# A helical minibinder against a VapC ribonuclease

The starting design was a 66-residue minibinder that laid its first and third helices against a VapC toxin family PIN domain ribonuclease from Devosia. All structures and outcomes here came from computational prediction, and none was measured.

Target sequence: MILADTSAWINHWRTPNLRFARMLANQQIVMHPFVVGELATGSLKERHKTLLGLRRMYTLRPVAHDDVLDLMEARGLFSRGVGYMDLHLLAAALANPPVRIMTDDRRFGLVVGEFGLLA

Starting binder sequence: MLTPYQDAIRILRYALQWAEGSDAPTIRKAREILRRAEETGDPAVVTEEQLEEAIKETMRSLRDDN

This is the structural model for those sequences.
């Protein structure tokens, strides 16, 4: 099971590839509510239908805000060029083994890789 | 289980669910490609390459970039 972040979704929509399309059709991609939220701020051609599709995916439960902050402090994840939303995704994957993270963001990829979760 | 050809048909069908209700020319073409492939099952009528291209075009159509 793979959690794709916002950058991964945008990249595969911009530069379509069959690997991602196959994974999606095989229900190997899990969702996070914050990824839906970030994609929803963009321009979607079939907006209503696309958002319905995203909301129908198997969706990880967000980790509590304070637990994400605790993770950040305990593992030194500040000043690394990753955002609060990125850390929510990391926390959700950590809470749901064996979920791995797919991202096209270099800095977030390095952090995810340190936890052995990079897809 | 599925051959690569049958798997491509399945993937195209799934991708087109995301574009349900679209009347865009690229989506109409992709629907026709799917219909012919499902009716015949014959790679001489609809090639695997045509299925793959239709999948990519359908995925691209979900983003407003034109």
């Amino acid at each position: 099971m793979i959690l794709a972040d916002t950058s991964a979704w945008i990249n595969h929509w911009r530069t379509p590839n069959l690997r991602f399309a196959r994974m999606l059709a095989n229900q190997q991609i899990v969702m996070h509510p914050f990824v839906v939220g970030e994609l929803a701020t963009g321009s979607l051609k079939e907006r209503h239908k696309t958002l319905l599709g995203l909301r129908r995916m198997y969706t990880l439960r967000p980790v509590a805000h304070d637990d994400v902050l605790d993770l950040m402090e305990a593992r030194g994840l500040f000043s690394r060029g990753v955002g609060y939303m990125d850390l929510h995704l990391l926390a959700a994957a950590l809470a749901n083994p064996p979920v791995r993270i797919m991202t096209d963001d270099r800095r977030f990829g390095l952090v995810v890789g340190e936890f052995g979760l990079l897809a | 289980m599925l051959t690569p050809y049958q798997d491509a048909i399945r993937i195209l069908r799934y991708a087109l669910q995301w574009a349900e209700g679209s009347d865009a020319p690229t989506i109409r073409k992709a629907r026709e490609i799917l219909r012919r492939a499902e009716e015949t099952g014959d790679p001489a009528v609809v090639t695997e390459e045509q299925l793959e291209e239709a999948i990519k075009e359908t995925m691209r159509s979900l983003r407003d970039d034109n």

On binder helix 1, Asp7 formed a salt bridge with target Arg22, and Arg10 hydrogen-bonded to target Asn26 and the Ala25 backbone. Binder Ile11, Tyr14 and Trp18 covered a largely nonpolar surface including target Ala21, Leu24 and Leu54. Helix 3 rested on target Pro16 and Leu18, while the binder's tail ran past target Trp13 and Arg14 to the Ser43–Lys45 loop.

Each trial mutated the baseline, meaning the best design so far, and was compared with it.

## Trial 1: p.Arg63Tyr

Predicted affinity increased greatly with p.Arg63Tyr in the binder's tail. Arginine had lain against target Trp13 and Arg14, placing two positive charges close together. Tyrosine kept both contacts and added target Ile10 and Ser43, while binder Asp65 gained a salt bridge to Arg14. Relief of repulsion and broader packing probably both helped. The mutation was carried forward.

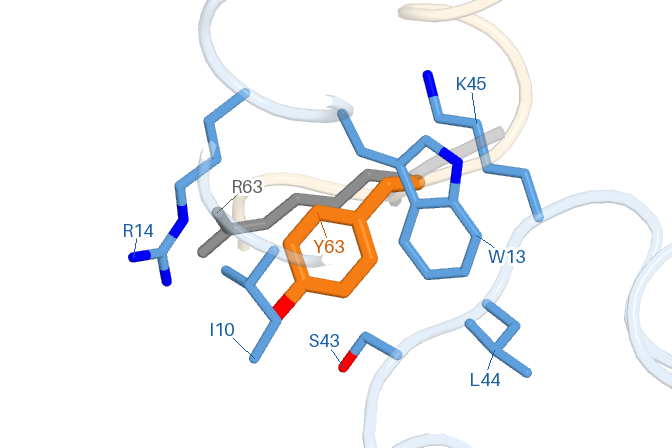
Binder p.Arg63Tyr near target Ile10, Trp13 and Arg14, with the old side chain gray, the new one orange and target residues blue. These views use one predicted model apiece and draw its polar contacts as dashes; the discussion ignores those that don't recur across predictions.

## Trial 2: p.Asp7Leu and p.Leu62Pro

Together, p.Asp7Leu and p.Leu62Pro ranked far lower. No reliable binding arrangement emerged, so the new contacts were unknown. Leucine could not replace the salt bridge to target Arg22, and proline might have distorted the end of helix 3, where the backbone had bonded to target Lys45. Either could have been responsible.

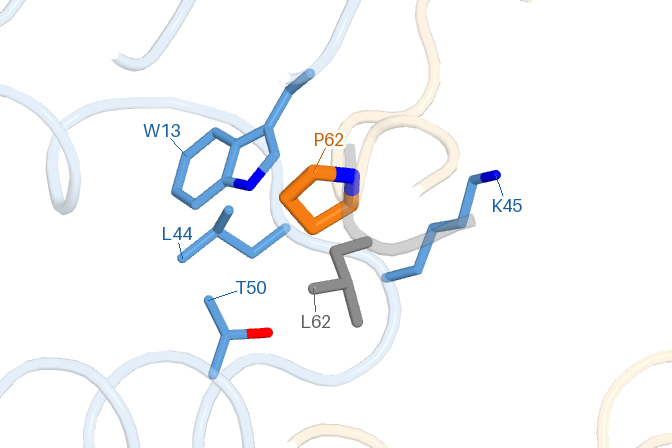
Binder p.Leu62Pro with target Trp13, Leu44, Lys45 and Thr50.

## Trial 3: p.Leu62Met and p.Asp65Gly

The ranking was essentially unchanged by p.Leu62Met with p.Asp65Gly. Methionine preserved the backbone hydrogen bond to target Lys45 and reached Trp13, whereas glycine gave up the tail's salt bridge to target Arg14. A gain and a loss may have cancelled, or both may have mattered little. The pair was not kept.

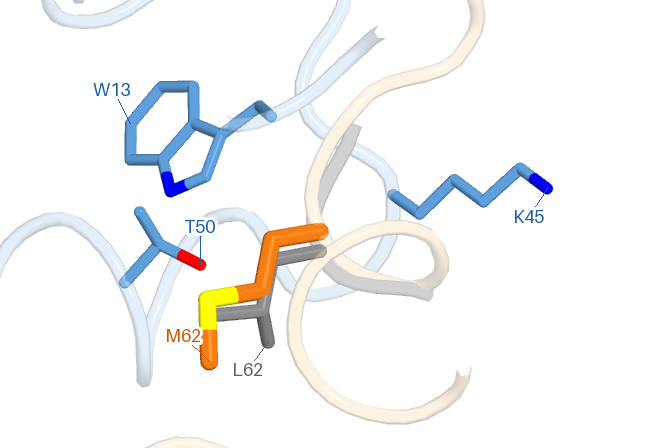
Binder p.Leu62Met beside target Trp13, Lys45 and Thr50.

## Trial 4: p.Arg10Gln and p.Asp64Leu

Combining p.Arg10Gln and p.Asp64Leu decreased predicted affinity. The shorter glutamine lost both hydrogen bonds and only grazed target Asn26. In the tail, leucine retained aspartate's contacts with target Ser43 and Lys45, although binder Asp65 lost its packing against target Arg14. The missing hydrogen bonds were a plausible cause, but were not tested separately.

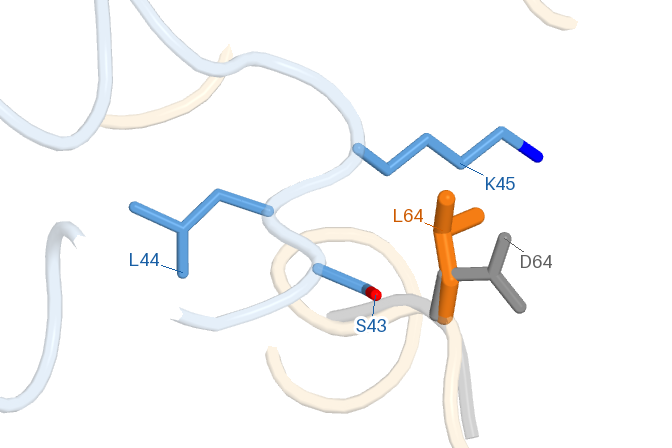
Binder p.Asp64Leu along target Ser43, Leu44 and Lys45.

## Trial 5: p.Thr26Val

With p.Thr26Val, the design ranked about the same. Neither side chain at this helix 2 position made persistent contact with the target, which probably explained the indifference. The baseline kept threonine.

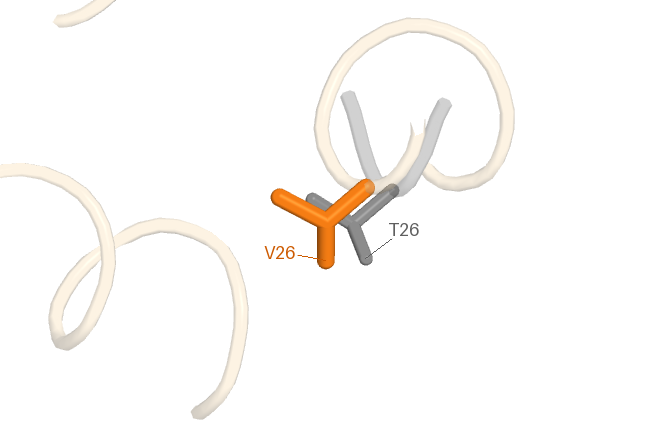
Binder p.Thr26Val, with no target residue near enough to show.

## Trial 6: p.Trp18Met

A large decrease in predicted affinity followed p.Trp18Met in helix 1. Tryptophan had pressed against target Leu24, Gly53 and Leu54; methionine merely brushed Leu24, Leu54 and their neighbours. Glycine leaves room on a helix surface, and a broad, rigid ring probably filled this space better than a thin, flexible chain.

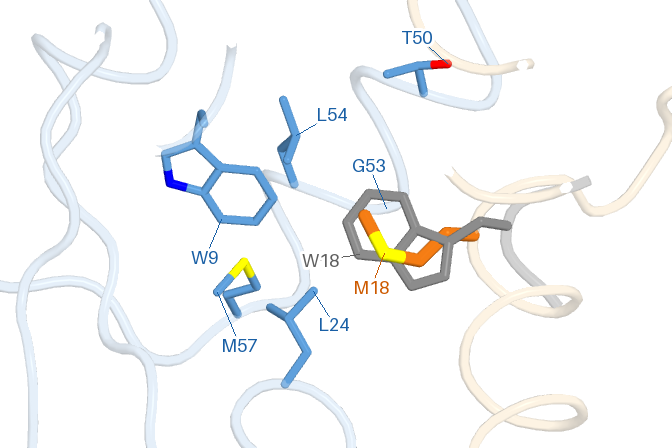
Binder p.Trp18Met among target Trp9, Leu24, Gly53 and Leu54.

## Trial 7: p.Arg10Gln and p.Arg60Ile

The design carrying p.Arg10Gln and p.Arg60Ile ranked far lower. Binder Arg10 had bonded to target Ala25 and Asn26, and binder Arg60, in helix 3, had rested on target Pro16. The mutant could not be placed reliably, leaving no new contacts to interpret. Both pairs containing p.Arg10Gln had lost ground, suggesting a role for Arg10 without proving it.

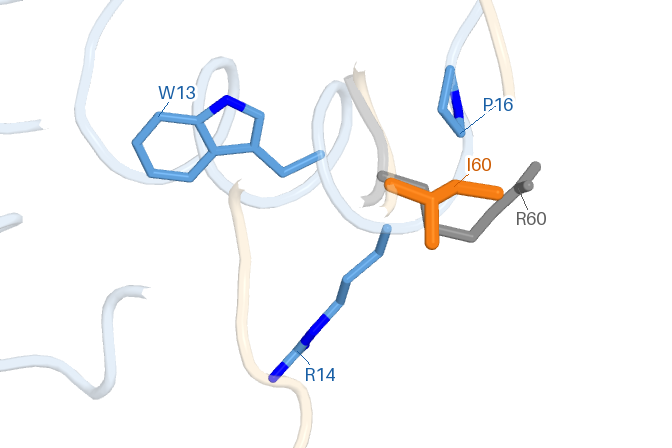
Binder p.Arg60Ile near target Trp13, Arg14 and Pro16.

## Trial 8: p.Met59Tyr and p.Leu62Met

In helix 3, p.Met59Tyr and p.Leu62Met produced a large increase in predicted affinity. Met59 had touched target His12 and Pro16; tyrosine also reached Trp13, Ala21 and Leu24. Binder Met62 kept the backbone bond to target Lys45 and added Thr50, and binder Trp18 gained contact with target Trp9.

The ring's wider coverage was an attractive explanation, especially as p.Leu62Met had appeared in a neutral pair, but neither mutation was tested alone. Both entered the baseline.

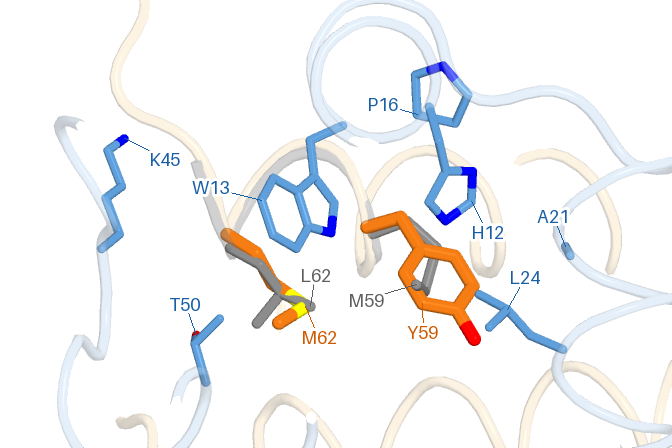
Binder p.Met59Tyr and p.Leu62Met with target His12, Trp13, Pro16, Leu24 and Lys45.

## Trial 9: p.Arg60Tyr

The mutation p.Arg60Tyr ranked lower than the new baseline. Tyrosine maintained arginine's contact with target Pro16 and added Arg14, so the contacts did not explain the decrease. Touching more residues was no guarantee of a higher rank.

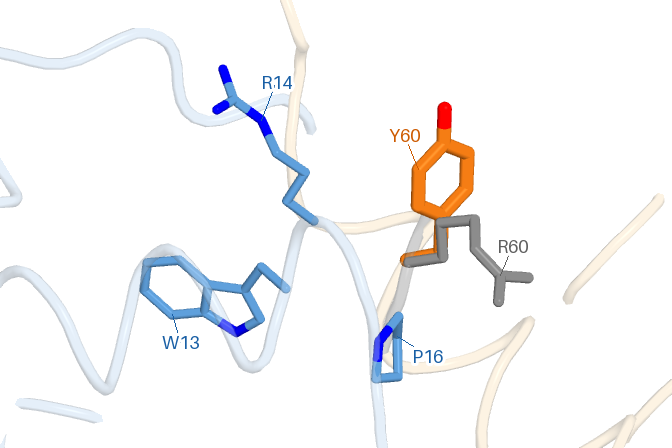
Binder p.Arg60Tyr beside target Trp13, Arg14 and Pro16.

## Trial 10: p.Arg60Glu

Reversing the charge with p.Arg60Glu decreased predicted affinity. Glutamate still lay against target Pro16, but binder Tyr59 lost contact with target Trp13. Since neutral tyrosine had also ranked lower, arginine's particular combination of length and charge may have suited this position.

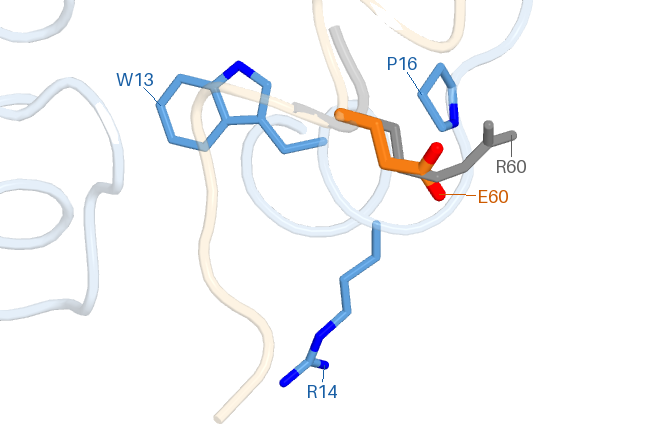
Binder p.Arg60Glu with target Trp13, Arg14 and Pro16.

## Trial 11: p.Ala19Met

The design ranked higher with p.Ala19Met in helix 1. Alanine had made no lasting target contact, whereas methionine reached target Glu46 and Lys49. Charged side chains have nonpolar stems, which probably offered methionine a packing surface. Binder Ser22 also gained contact with Lys49, while binder Met62 lost target Thr50. The mutation was carried forward.

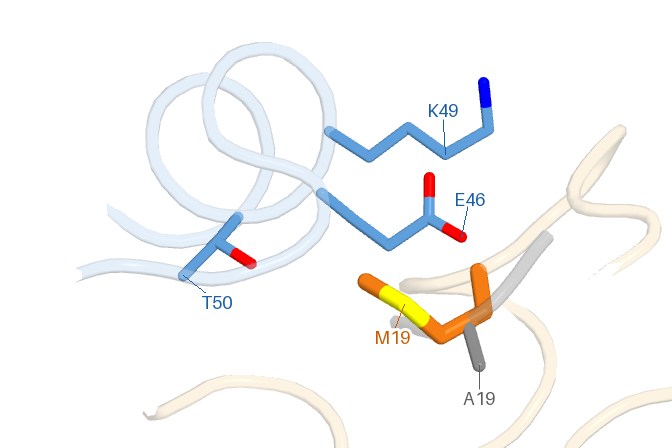
Binder p.Ala19Met near target Glu46, Lys49 and Thr50.

## Trial 12: p.Glu52Val and p.Lys56Pro

Predicted affinity decreased sharply with p.Glu52Val and p.Lys56Pro. Valine scarcely reached target Leu18, against which glutamate had packed. Proline retained lysine's contact with target Pro16, but lacks the amide hydrogen needed within a helix and may have distorted helix 3. Contacts shifted elsewhere too, including loss of the bond from binder Arg10 to target Ala25. The two mutations' effects could not be separated.

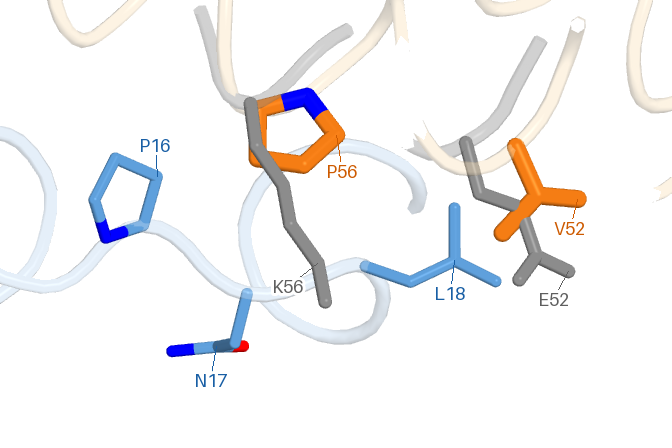
Binder p.Lys56Pro and p.Glu52Val with target Pro16, Asn17 and Leu18.

## Trial 13: p.Gly21Asp and p.Tyr63Phe

Two loop mutations, p.Gly21Asp and p.Tyr63Phe, together ranked lower. Binder residue 21 only skimmed target Lys49 before and after. Phenylalanine kept all of tyrosine's packing partners and added target Leu44. These contacts left the result unexplained; losing either glycine's flexibility or tyrosine's hydroxyl might have mattered.

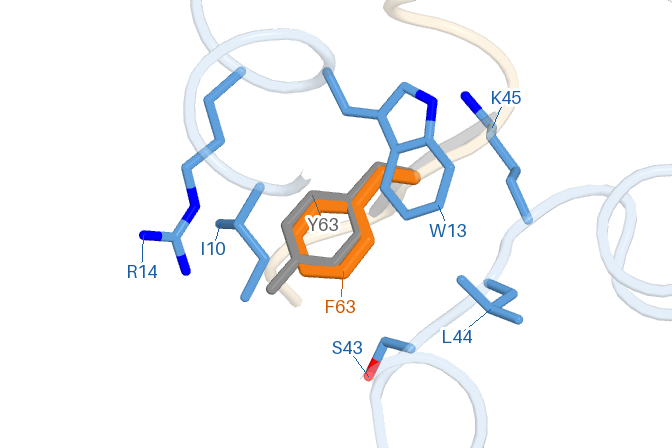
Binder p.Tyr63Phe among target Ile10, Trp13, Arg14, Ser43 and Leu44.

## Trial 14: p.Ile11Val

Predicted affinity held about steady after p.Ile11Val in helix 1. Valine preserved contact with target Ala21 and Arg22 and added Ala25. A slightly smaller branched hydrophobic residue apparently served equally well, and the baseline retained isoleucine.

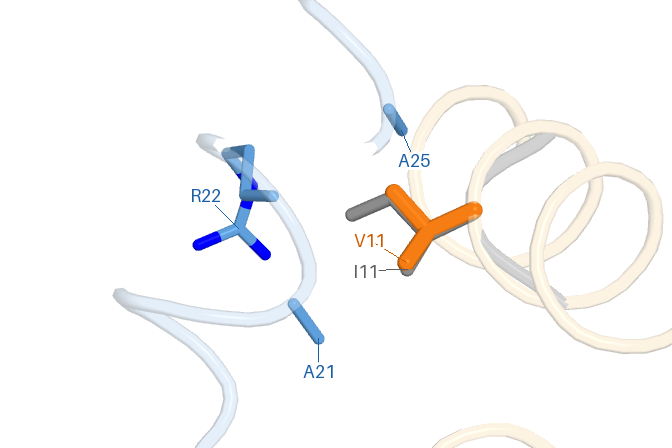
Binder p.Ile11Val facing target Ala21, Arg22 and Ala25.

## Trial 15: p.Ile11Thr and p.Arg60Lys

Pairing p.Ile11Thr with p.Arg60Lys lowered the ranking. Threonine touched the same target residues as valine had, but brought a hydroxyl to a mostly nonpolar patch. Lysine kept arginine's charge yet made only glancing contact with target Pro16, Trp13 and Arg14. Binder Tyr14 also lost a hydrogen bond to the target Leu24 backbone. Either mutation could have contributed.

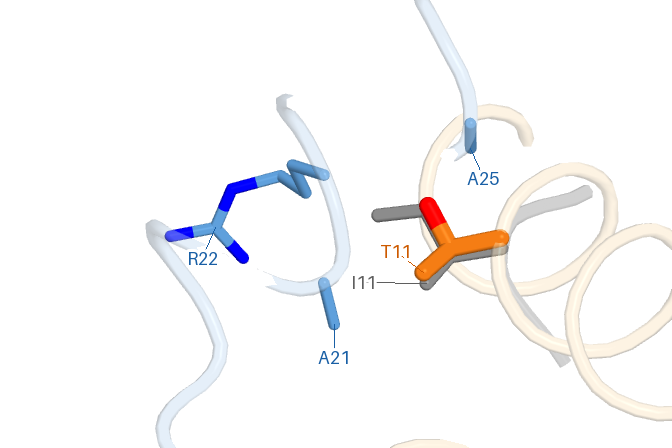
Binder p.Ile11Thr beside target Ala21, Arg22 and Ala25.

## Trial 16: p.Met19Glu and p.Gly21Ala

After p.Met19Glu and p.Gly21Ala, predicted affinity decreased greatly. Glutamate replaced methionine's packing with a negative charge near target Glu46. Binder Ser22 lost its hydrogen bond to Glu46 and its contact with target Lys49, and binder Trp18 lost target Trp9. Ala21, like the binder glycine it replaced, hardly met Lys49. Repulsion was a likely contributor, although changing the loop glycine could also have cost something.

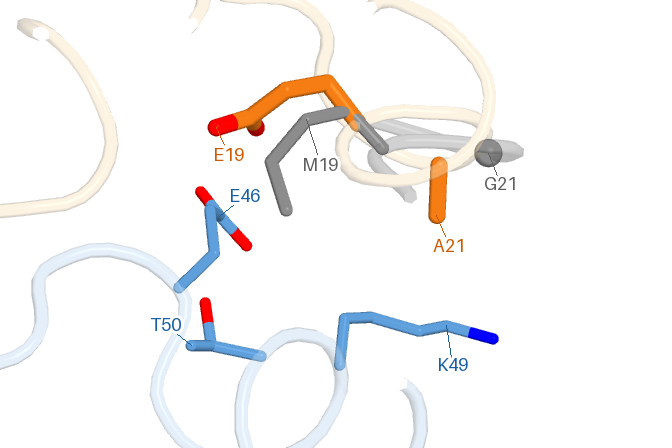
Binder p.Met19Glu and p.Gly21Ala near target Glu46, Lys49 and Thr50.

## Trial 17: p.Ile11Trp

The p.Ile11Trp design ranked lower. Tryptophan touched target Arg22 and Ala25 but lost Ala21. The salt bridge from binder Asp7 to target Arg22 disappeared, as did the bond from binder Arg10 to target Ala25. The bulky ring probably crowded a site where isoleucine and valine had fitted.

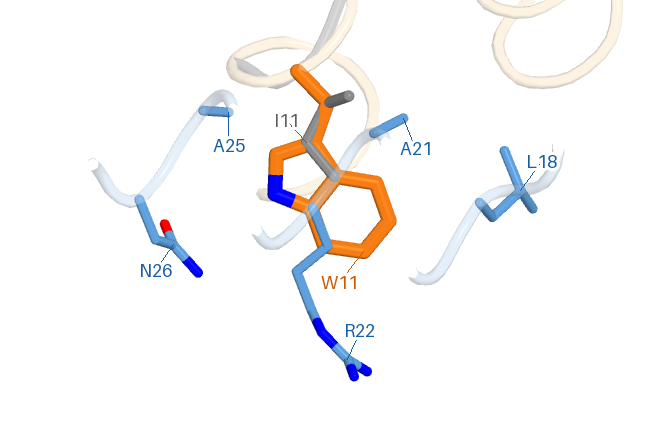
Binder p.Ile11Trp with target Leu18, Ala21, Arg22, Ala25 and Asn26.

## Trial 18: p.Tyr63Val

Predicted affinity decreased with p.Tyr63Val. Tyrosine had spanned target Ile10, Trp13, Arg14 and Ser43, while valine reached only Trp13. Both were uncharged, so tyrosine's earlier advantage over arginine probably involved its packing as well as the removal of charge.

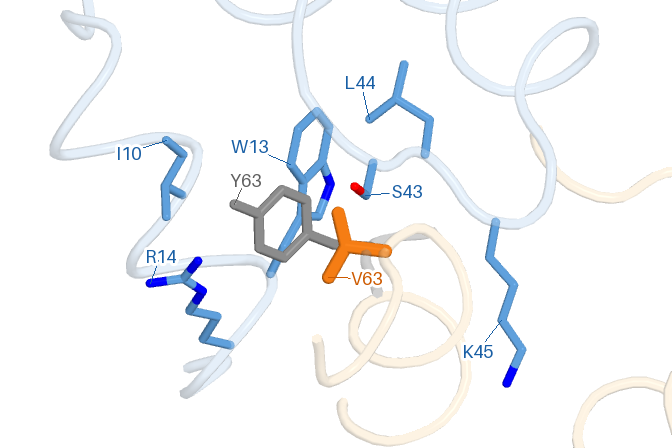
Binder p.Tyr63Val near target Ile10, Trp13, Arg14 and Ser43.

## The final design and what the target favored

The best design was that of trial 11, which carried p.Ala19Met, p.Met59Tyr, p.Leu62Met and p.Arg63Tyr. It ranked far higher than the start, with a confidently predicted interface.

Final binder sequence: MLTPYQDAIRILRYALQWMEGSDAPTIRKAREILRRAEETGDPAVVTEEQLEEAIKETYRSMYDDN

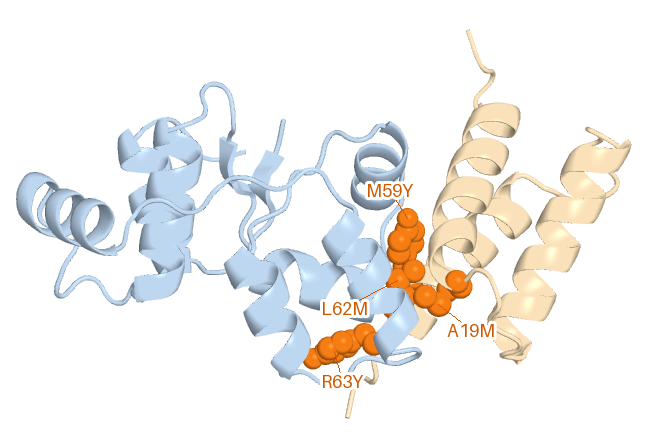
The final complex, with the target pale blue, the binder pale orange and side chains that differ from the start as orange spheres.

The predictions favored broad aromatic side chains at three binder positions: Trp18 against target Gly53 and Leu54, Tyr59 across target His12, Pro16 and Leu24, and Tyr63 beside target Ile10, Trp13 and Arg14. Binder position 11 suited a modest hydrophobic residue, isoleucine or valine, and position 19 suited methionine, long enough to reach target Glu46 and Lys49.

Around this core, the best model retained salt bridges from binder Asp7 and Asp65 to target Arg22 and Arg14, hydrogen bonds from binder Arg10 and Tyr14, and backbone bonds from binder residues 62 and 64 to the target loop. Arginine remained the preferred residue at binder position 60.

The predictions argued against shrinking the aromatics at binder positions 18 and 63 or putting a bulky ring at 11. They also disfavored like charges beside target Arg14 or Glu46 and proline in helix 3, although the evidence on Glu46 and proline came only from paired mutations.